Q: What chemical problem does a binder face on the plasmid maintenance system killer protein from Veillonella?

A: The site spans a helix and neighboring strands, where hydrophobic side chains lie beside an aspartate and exposed backbone groups. A binder has to cover the greasy surface while giving partners to any polar groups it takes out of water.

Q: The target sequence is: MTVKLYERLQQITQATSIETLIILRLGRCHPLYGDRLGQYAMDLIHPYRLIFTQYGNTVDIVEIQEIVDYH

The starting binder, a nanobody, is: QLQLVESGGGLVQAGGSMRLSCAASGTFDFYAMGWHRQAPGKQRELVARIFVILKNYDDSVKGRFTISRDNTKNTVYLQMNSLKVEDTAVYYCAAGRLTYRLREESKVDYWGQGTQVTVSS

Here is the predicted structure of the unmutated complex.
């Protein structure tokens, strides 16, 4: 967990934008929808993912989410 | 049950430097750590945050203040350079489970007791 979290935060810090993270598919980065509109997800160690949003010129980490049921 | 203890505050001349320390009672894995300050007659405001390697600063202190952490000592630092009279405040160490919780005073999970920083002209 800690090593992968470091890796994702390094990628976020080094990216010029969240769009770059999505285009490069780093951690399968993608936007979320519905009640999470404006939030983004990146993979951590299964079944965890990192949920974040844009805050000024940097990102705000809002959740380390456990995915327990994919339907 | 994270206890936070600040140190390093005091009196300093304008243009000077000072380093604040915040010792945590345990590991702060998955905690965002940060500094707020409260000047006389003003609301407590966020100054800087660190989560692992992710850092963020208020515009008023960018380029002058640096936040850092030492995980082996469970300690967060605020290096303050080129200090101005306007930086005079009580500085509080703050911890939140994630960075968004440090945005607002009411969402912070743990506070330190505060340390006074006074910048004289």
């Amino acid at each position: 967990m800690t090593v992968k979290l470091y890796e994702r935060l390094q990628q976020i810090t080094q990216a010029t934008s969240i769009e770059t993270l999505i285009i490069l598919r780093l951690g399968r980065c993608h936007p979320l929808y519905g009640d999470r509109l404006g939030q983004y997800a990146m993979d951590l160690i299964h079944p965890y993912r990192l949920i974040f949003t844009q805050y000024g010129n940097t990102v705000d980490i809002v959740e380390i989410q456990e995915i327990v049921d994919y339907h | 049950q994270l206890q936070l203890v600040e140190s390093g505050g005091g009196l300093v001349q304008a243009g000077g430097s000072m380093r604040l320390s915040c010792a945590a009672s345990g590991t702060f894995d998955f905690y965002a750590m940060g500094w707020h300050r409260q000047a006389p007659g003003k609301q407590r405001e966020l100054v800087a945050r660190i989560f692992v390697i992710l850092k963020n600063y208020d515009d008023s202190v960018k380029g002058r203040f640096t936040i850092s952490r030492d995980n082996t000592k469970n300690t967060v630092y605020l290096q303050m350079n080129s200090l101005k009279v306007e930086d005079t405040a009580v500085y509080y160490c703050a911890a939140g489970r994630l960075t968004y919780r440090l945005r607002e005073e009411s969402k912070v999970d743990y506070w330190g007791q505060g340390t006074q920083v006074t910048v004289s002209s």

How should I read the comparisons between its mutants?

A: The structures and binding outcomes are all predictions, with no measurements behind them. Each mutant is built on the running best, initially the starting design, and compared with it. Residues are numbered sequentially along each chain, without an antibody numbering scheme.

Q: What happens with glycine in place of Asn56, in the binder's CDR2 loop?

A: The mutation is predicted to impair binding severely. Asn56 rests against the target's Thr58, while the mutant has no reliable modelled position on the target. Glycine removes the side chain and may also loosen the loop.

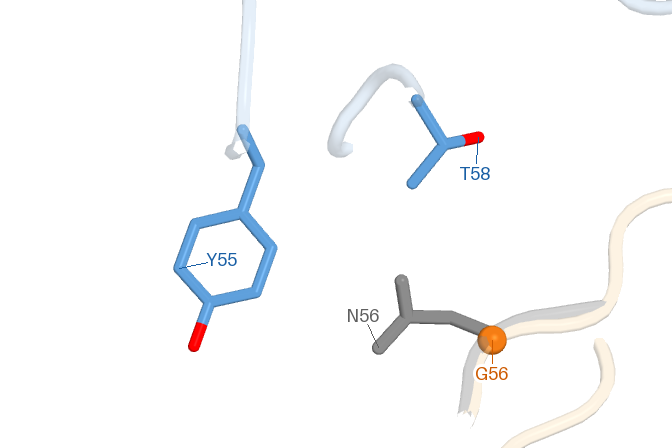
Glycine (orange) in place of Asn56 (gray), laid onto the earlier pose, with target Tyr55 and Thr58 (blue). Here and below, any dashes link polar atoms that lie close in one sampled model; some don't hold up in repeat predictions, and the text doesn't count them.

Q: And asparagine in place of Tyr100, in CDR3?

A: Predicted binding stays about the same, so the mutation is not kept. Tyrosine lies against the target's Val62, whereas with asparagine there is a hydrogen bond between the binder's backbone and that of target Ile61. One interaction may offset the other.

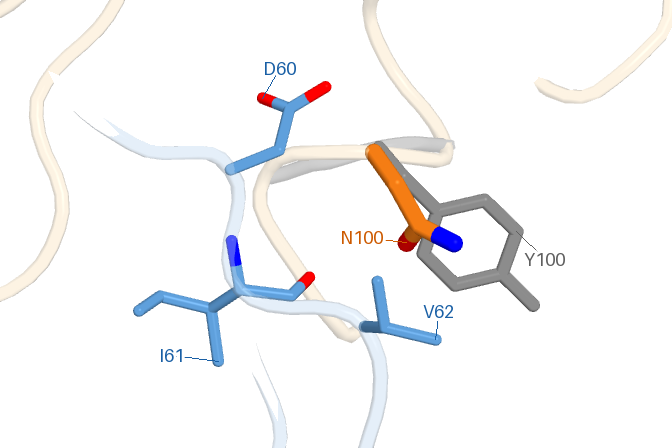
Asparagine in place of Tyr100, with target Asp60, Ile61 and Val62.

Q: What about methionine in place of Tyr100?

A: It leaves predicted binding essentially unchanged and is not carried forward. Methionine takes over the contact with target Val62, although the binder's Leu98 loses touch with target Ile64. In this design, position 100 seems not to need a ring.

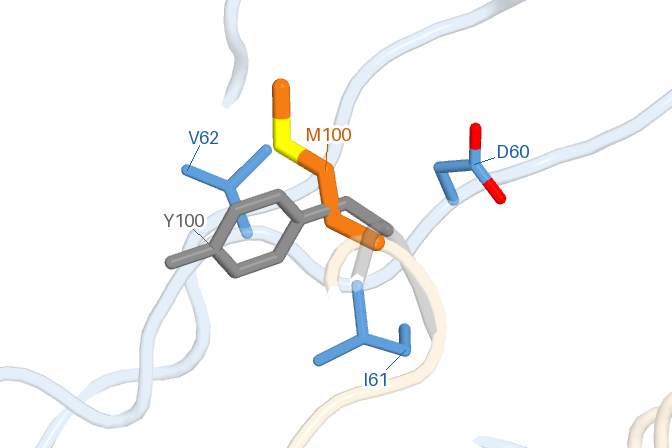
Methionine in place of Tyr100, with target Asp60, Ile61 and Val62.

Q: How does valine in place of Arg103, also in CDR3, fare?

A: Valine is predicted to impair binding. Arginine lies against the target's Tyr55 and forms a salt bridge with its Asp60. The mutant cannot be placed with confidence, plausibly because a short, neutral side chain offers neither the reach nor the charge.

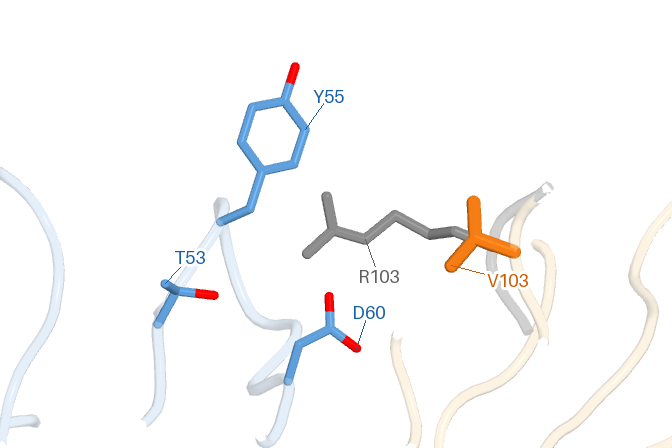
Valine in place of Arg103, with target Thr53, Tyr55 and Asp60.

Q: And methionine in place of Arg103?

A: This too is predicted to impair binding, and no dependable pose emerges. Methionine resembles arginine's long, flexible stem but cannot form a salt bridge with target Asp60, which suggests that length alone is insufficient.

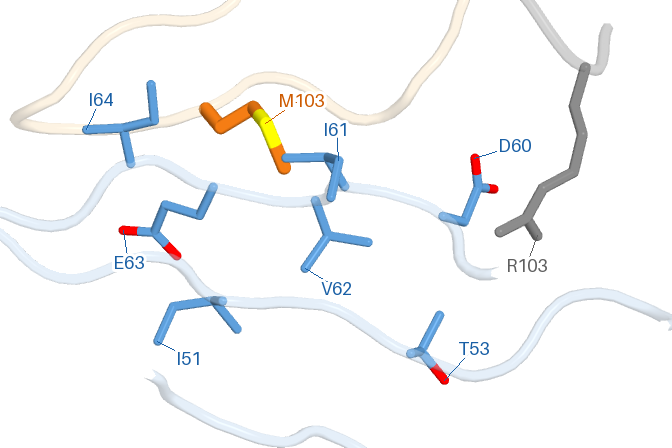
Methionine in place of Arg103, laid onto the earlier pose, with target residues including Thr53, Asp60 and Val62.

Q: Back in CDR2, what does isoleucine in place of Asn56 do?

A: It is predicted to impair binding sharply. The mutant's placement is too uncertain to show what replaces asparagine's contact with target Thr58. Since both glycine and a branched hydrophobe fare badly, asparagine's compact, polar shape may be what suits this spot.

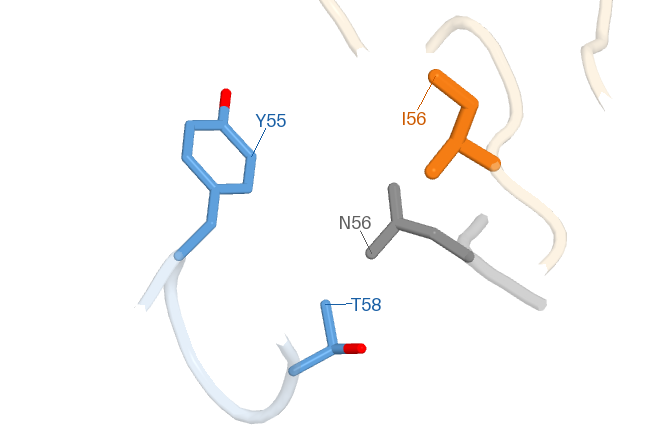
Isoleucine in place of Asn56, with target Tyr55 and Thr58.

Q: What follows from arginine in place of Tyr100?

A: No appreciable change in binding is predicted, so tyrosine stays. Arginine still meets target Val62, presumably through its hydrocarbon stem. Elsewhere, the binder's Asn56 and Leu98 part from target Thr58 and Ile64, respectively, at little apparent cost.

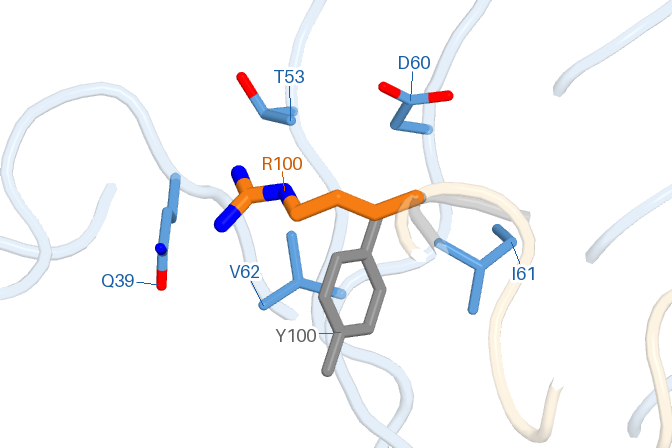
Arginine in place of Tyr100, with target residues including Gln39, Asp60 and Val62.

Q: What about isoleucine in place of Arg103?

A: Isoleucine is predicted to impair binding, leaving the bound arrangement unclear. Extra hydrophobic bulk apparently does not make up for arginine's pairing with target Asp60 and its contact with target Tyr55.

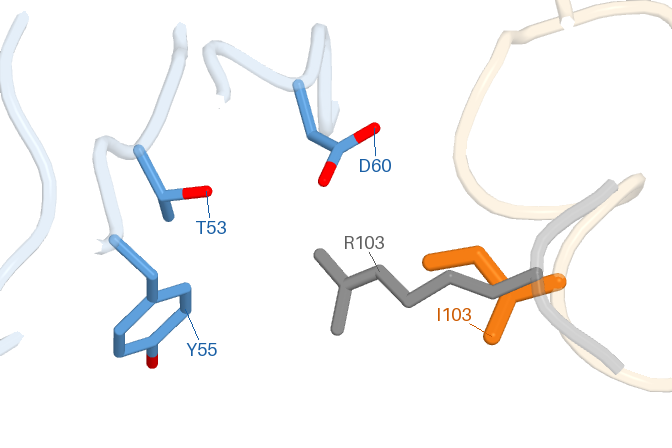
Isoleucine in place of Arg103, with target Thr53, Tyr55 and Asp60.

Q: And a polar option, asparagine in place of Arg103?

A: That mutation is predicted to impair binding greatly, again without a trustworthy pose. Asparagine can form hydrogen bonds, but it is short and uncharged, so it probably reproduces neither the salt bridge nor the packing against target Tyr55.

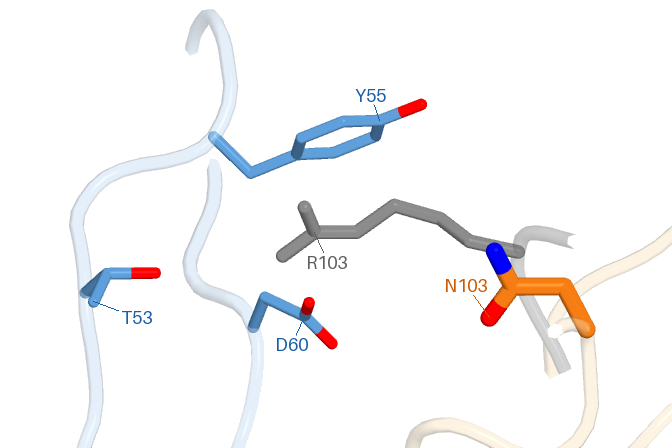
Asparagine in place of Arg103, with target Thr53, Tyr55 and Asp60.

Q: How does leucine in place of Phe51, in CDR2, compare?

A: Binding is predicted to be severely impaired. The phenylalanine ring touches Leu5 and Leu9 on the target's helix and Ile61 on its strand. The mutant has no settled pose, but leucine may lack the broad, flat surface needed to span them.

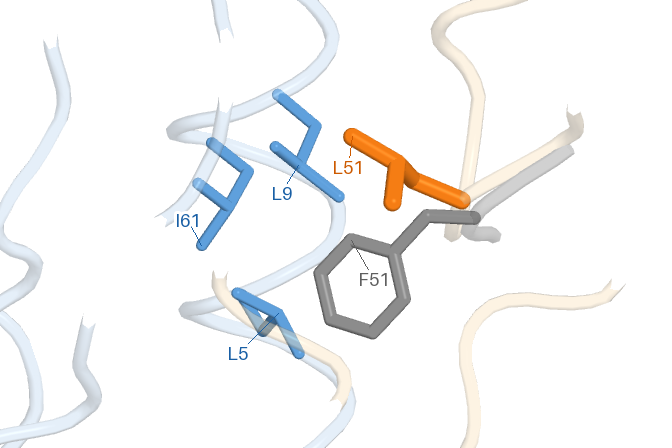
Leucine in place of Phe51, laid onto the earlier pose, with target Leu5, Leu9 and Ile61.

Q: What does valine in place of Thr99 do in CDR3?

A: It is predicted to impair binding. Threonine hydrogen-bonds to target Asp60 and to the backbone of target Ile61, a residue it also leans against. Valine has a similar shape with a methyl for the hydroxyl, so lost hydrogen bonding is a likely cause, though the mutant's pose is uncertain.

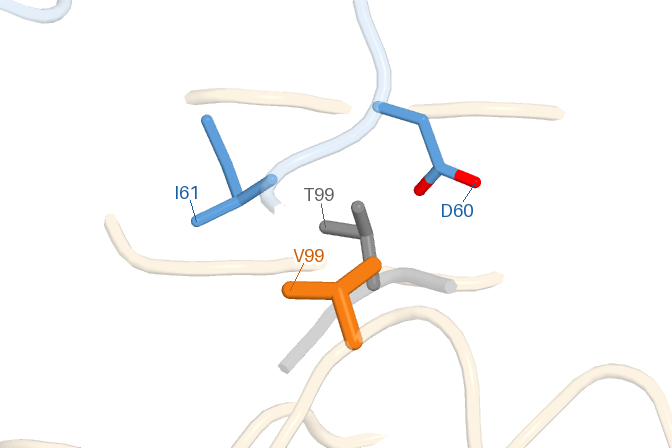
Valine in place of Thr99, with target Asp60 and Ile61.

Q: And phenylalanine in place of Ile53, in CDR2?

A: The larger residue is predicted to impair binding. Isoleucine fits against Tyr6, Leu9 and Gln10 on the target's helix. A rigid ring may crowd that surface, although there is no reliable model of the mutant complex to confirm it.

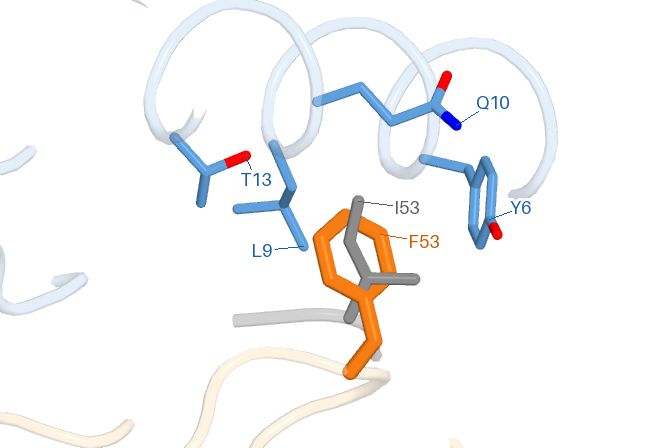
Phenylalanine in place of Ile53, with target Tyr6, Leu9, Gln10 and Thr13.

Q: What about valine in place of Phe51?

A: Valine is predicted to impair binding, and the starting design remains the running best. No convincing pose shows it replacing the ring against target Leu5, Leu9 and Ile61. Hydrophobicity alone seems inadequate, though the contacts do not explain why leucine costs more.

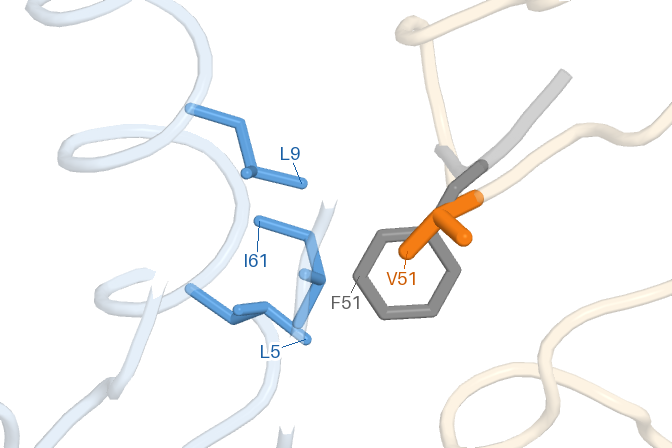
Valine in place of Phe51, with target Leu5, Leu9 and Ile61.

Q: What happens with alanine in place of Leu98, in CDR3?

A: This mutant is predicted to improve binding greatly and becomes the running best. Leucine contacts the target strand from Ile61 through Ile64, while alanine touches only Ile61 and Val62. The binder's Thr99 gains a backbone-to-backbone hydrogen bond with target Ile61, and its Asn56 no longer rests on target Thr58. The smaller side chain may let the loop's backbone settle closer to the strand.

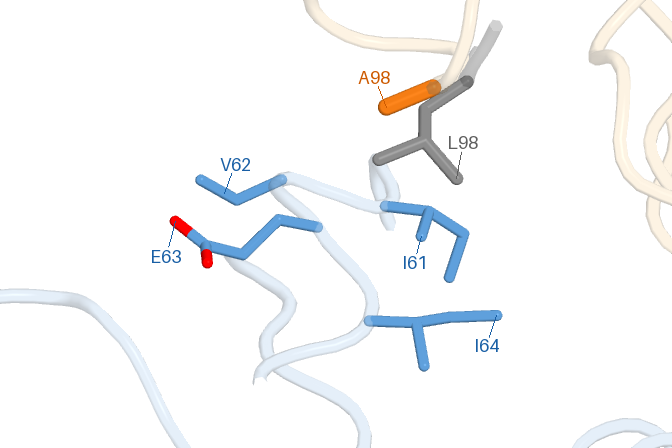
Alanine in place of Leu98, with target Ile61, Val62, Glu63 and Ile64.

Q: With Ala98 carried forward, what does phenylalanine in place of Tyr100 do?

A: Removing the hydroxyl is predicted to impair binding. Both residues lie against target Asp60 and Val62 and make a backbone hydrogen bond with target Ile61, so the contacts leave the loss unexplained. The tolerance seen alongside Leu98 may not extend to this design.

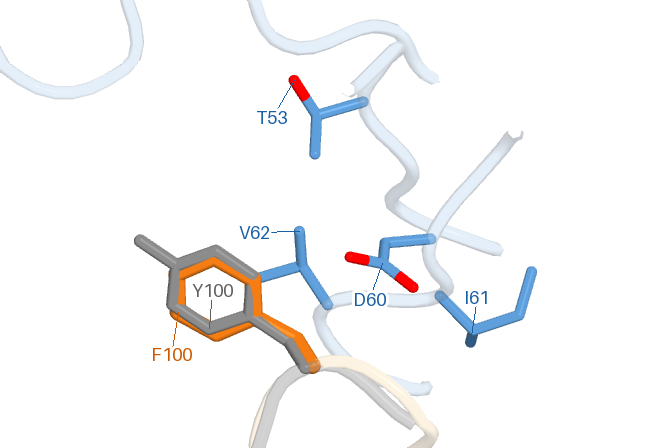
Phenylalanine in place of Tyr100, with target Thr53, Asp60, Ile61 and Val62.

Q: And glutamate in place of Asn56?

A: Glutamate is predicted to impair binding. In the running best, asparagine hydrogen-bonds to the backbone of target Val59. Glutamate instead touches and hydrogen-bonds to target Thr58, but brings its negative charge near target Asp60. The binder's Thr99 also gains contact with target Ile61, while its Tyr100 loses target Val62. Repulsion may add to the cost of giving up asparagine's fit.

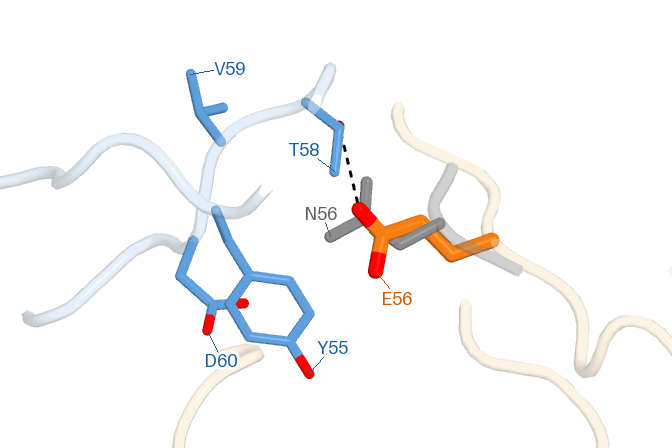
Glutamate in place of Asn56, with target Tyr55, Thr58, Val59 and Asp60.

Q: How does aspartate in place of Lys107, in CDR3, fare?

A: It is predicted to improve binding, and joins Ala98 in the running best. Neither residue makes lasting contact with the target, yet the loop's interactions shift. The binder's Thr99 trades its hydrogen bond to target Asp60 for one to the backbone of target Val62. Binder Tyr100 gains contact with target Ile61 and a backbone-to-backbone hydrogen bond with target Val62, while binder Ala98 leaves both. The charge reversal probably acts indirectly, perhaps through the loop's shape.

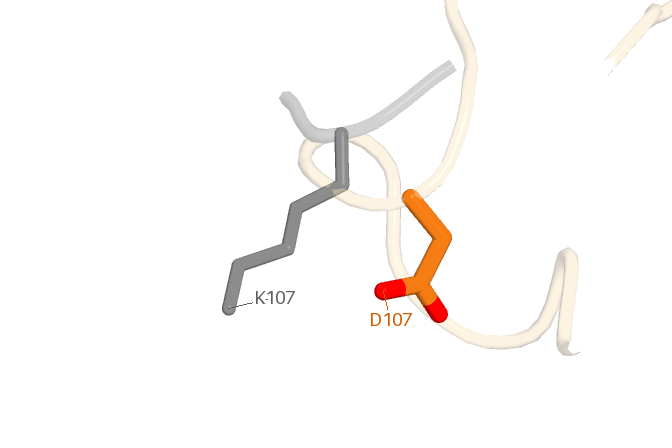
Aspartate in place of Lys107, with no target residue close enough to be drawn.

Q: On that design, what about asparagine in place of Arg49, in CDR2?

A: The mutation is predicted to impair binding heavily. Arginine forms a salt bridge with target Asp60 and a hydrogen bond to the backbone of target Val59, whereas asparagine holds no consistent contact. The binder's Asn56 picks up interactions with target Thr58 and Val59, apparently too little to compensate.

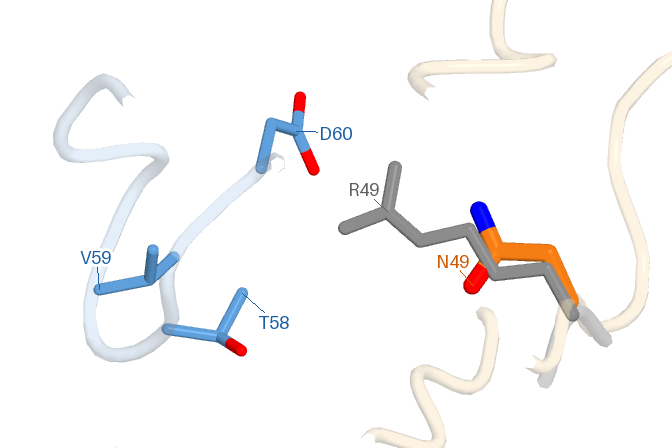
Asparagine in place of Arg49, with target Thr58, Val59 and Asp60.

Q: And lysine in place of Arg103?

A: Although it keeps the charge, lysine is predicted to impair binding severely. Arginine here lies against the target's Tyr55 and Asp60, hydrogen-bonds to its Thr58 and makes the salt bridge. Lysine has no stable partner, and the binder's Arg101 loses its backbone hydrogen bond with target Ile61. Arginine's reach and flat guanidinium group seem to matter beyond charge alone.

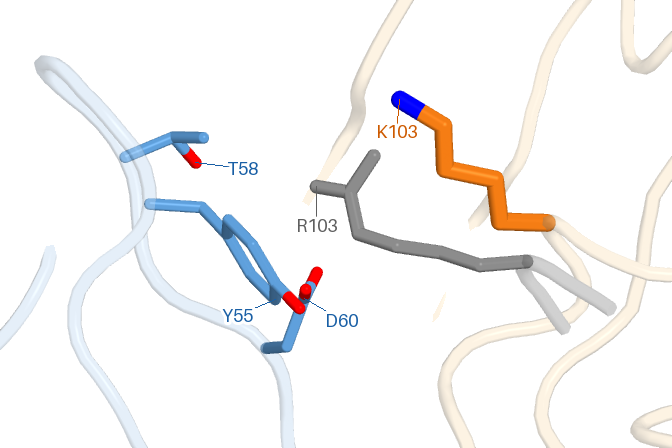
Lysine in place of Arg103, with target Tyr55, Thr58 and Asp60.

Q: Which design comes out best overall?

A: It is the one with alanine in place of Leu98 and aspartate in place of Lys107. Together they are predicted to improve binding greatly over the start, with moderate confidence in the modelled interface.

Its sequence is: QLQLVESGGGLVQAGGSMRLSCAASGTFDFYAMGWHRQAPGKQRELVARIFVILKNYDDSVKGRFTISRDNTKNTVYLQMNSLKVEDTAVYYCAAGRATYRLREESDVDYWGQGTQVTVSS

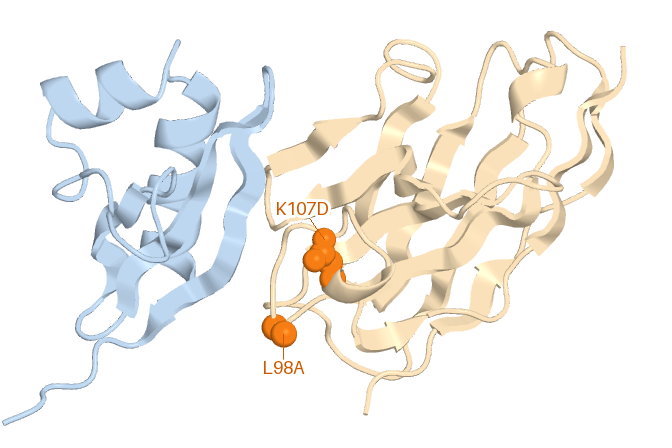
The whole final complex, with the target pale blue, the binder pale orange and the side chains of binder Ala98 and Asp107 as orange spheres.

Q: What does this target want from a binder?

A: The predictions favor a closely fitted hydrophobic cover over the target's helix and nearby Ile61, supplied by the binder's Phe30, Phe51, Val52, Ile53 and Leu54. Position 51 prefers its aromatic ring to smaller aliphatic groups, while position 53 prefers isoleucine to phenylalanine. The roles of the others rest on modelled contacts alone.

Around the target's Asp60, they favor arginine at binder positions 49 and 103, with even lysine a poor substitute at 103. Binder position 56 does best as asparagine, although it has no steady contact in the final model, and glycine, isoleucine and glutamate are to be avoided there.

Along the target's Ile61 and Val62, they favor hydrogen bonds to the backbone, made by the binder's Thr99, Tyr100 and Arg101. That arrangement goes with a small residue at 98 and aspartate at 107, away from direct contact. The predictions argue against removing the hydroxyl of Thr99 or, once Ala98 is present, that of Tyr100. On this strand, room for the backbones to pair appears to count for more than side-chain bulk.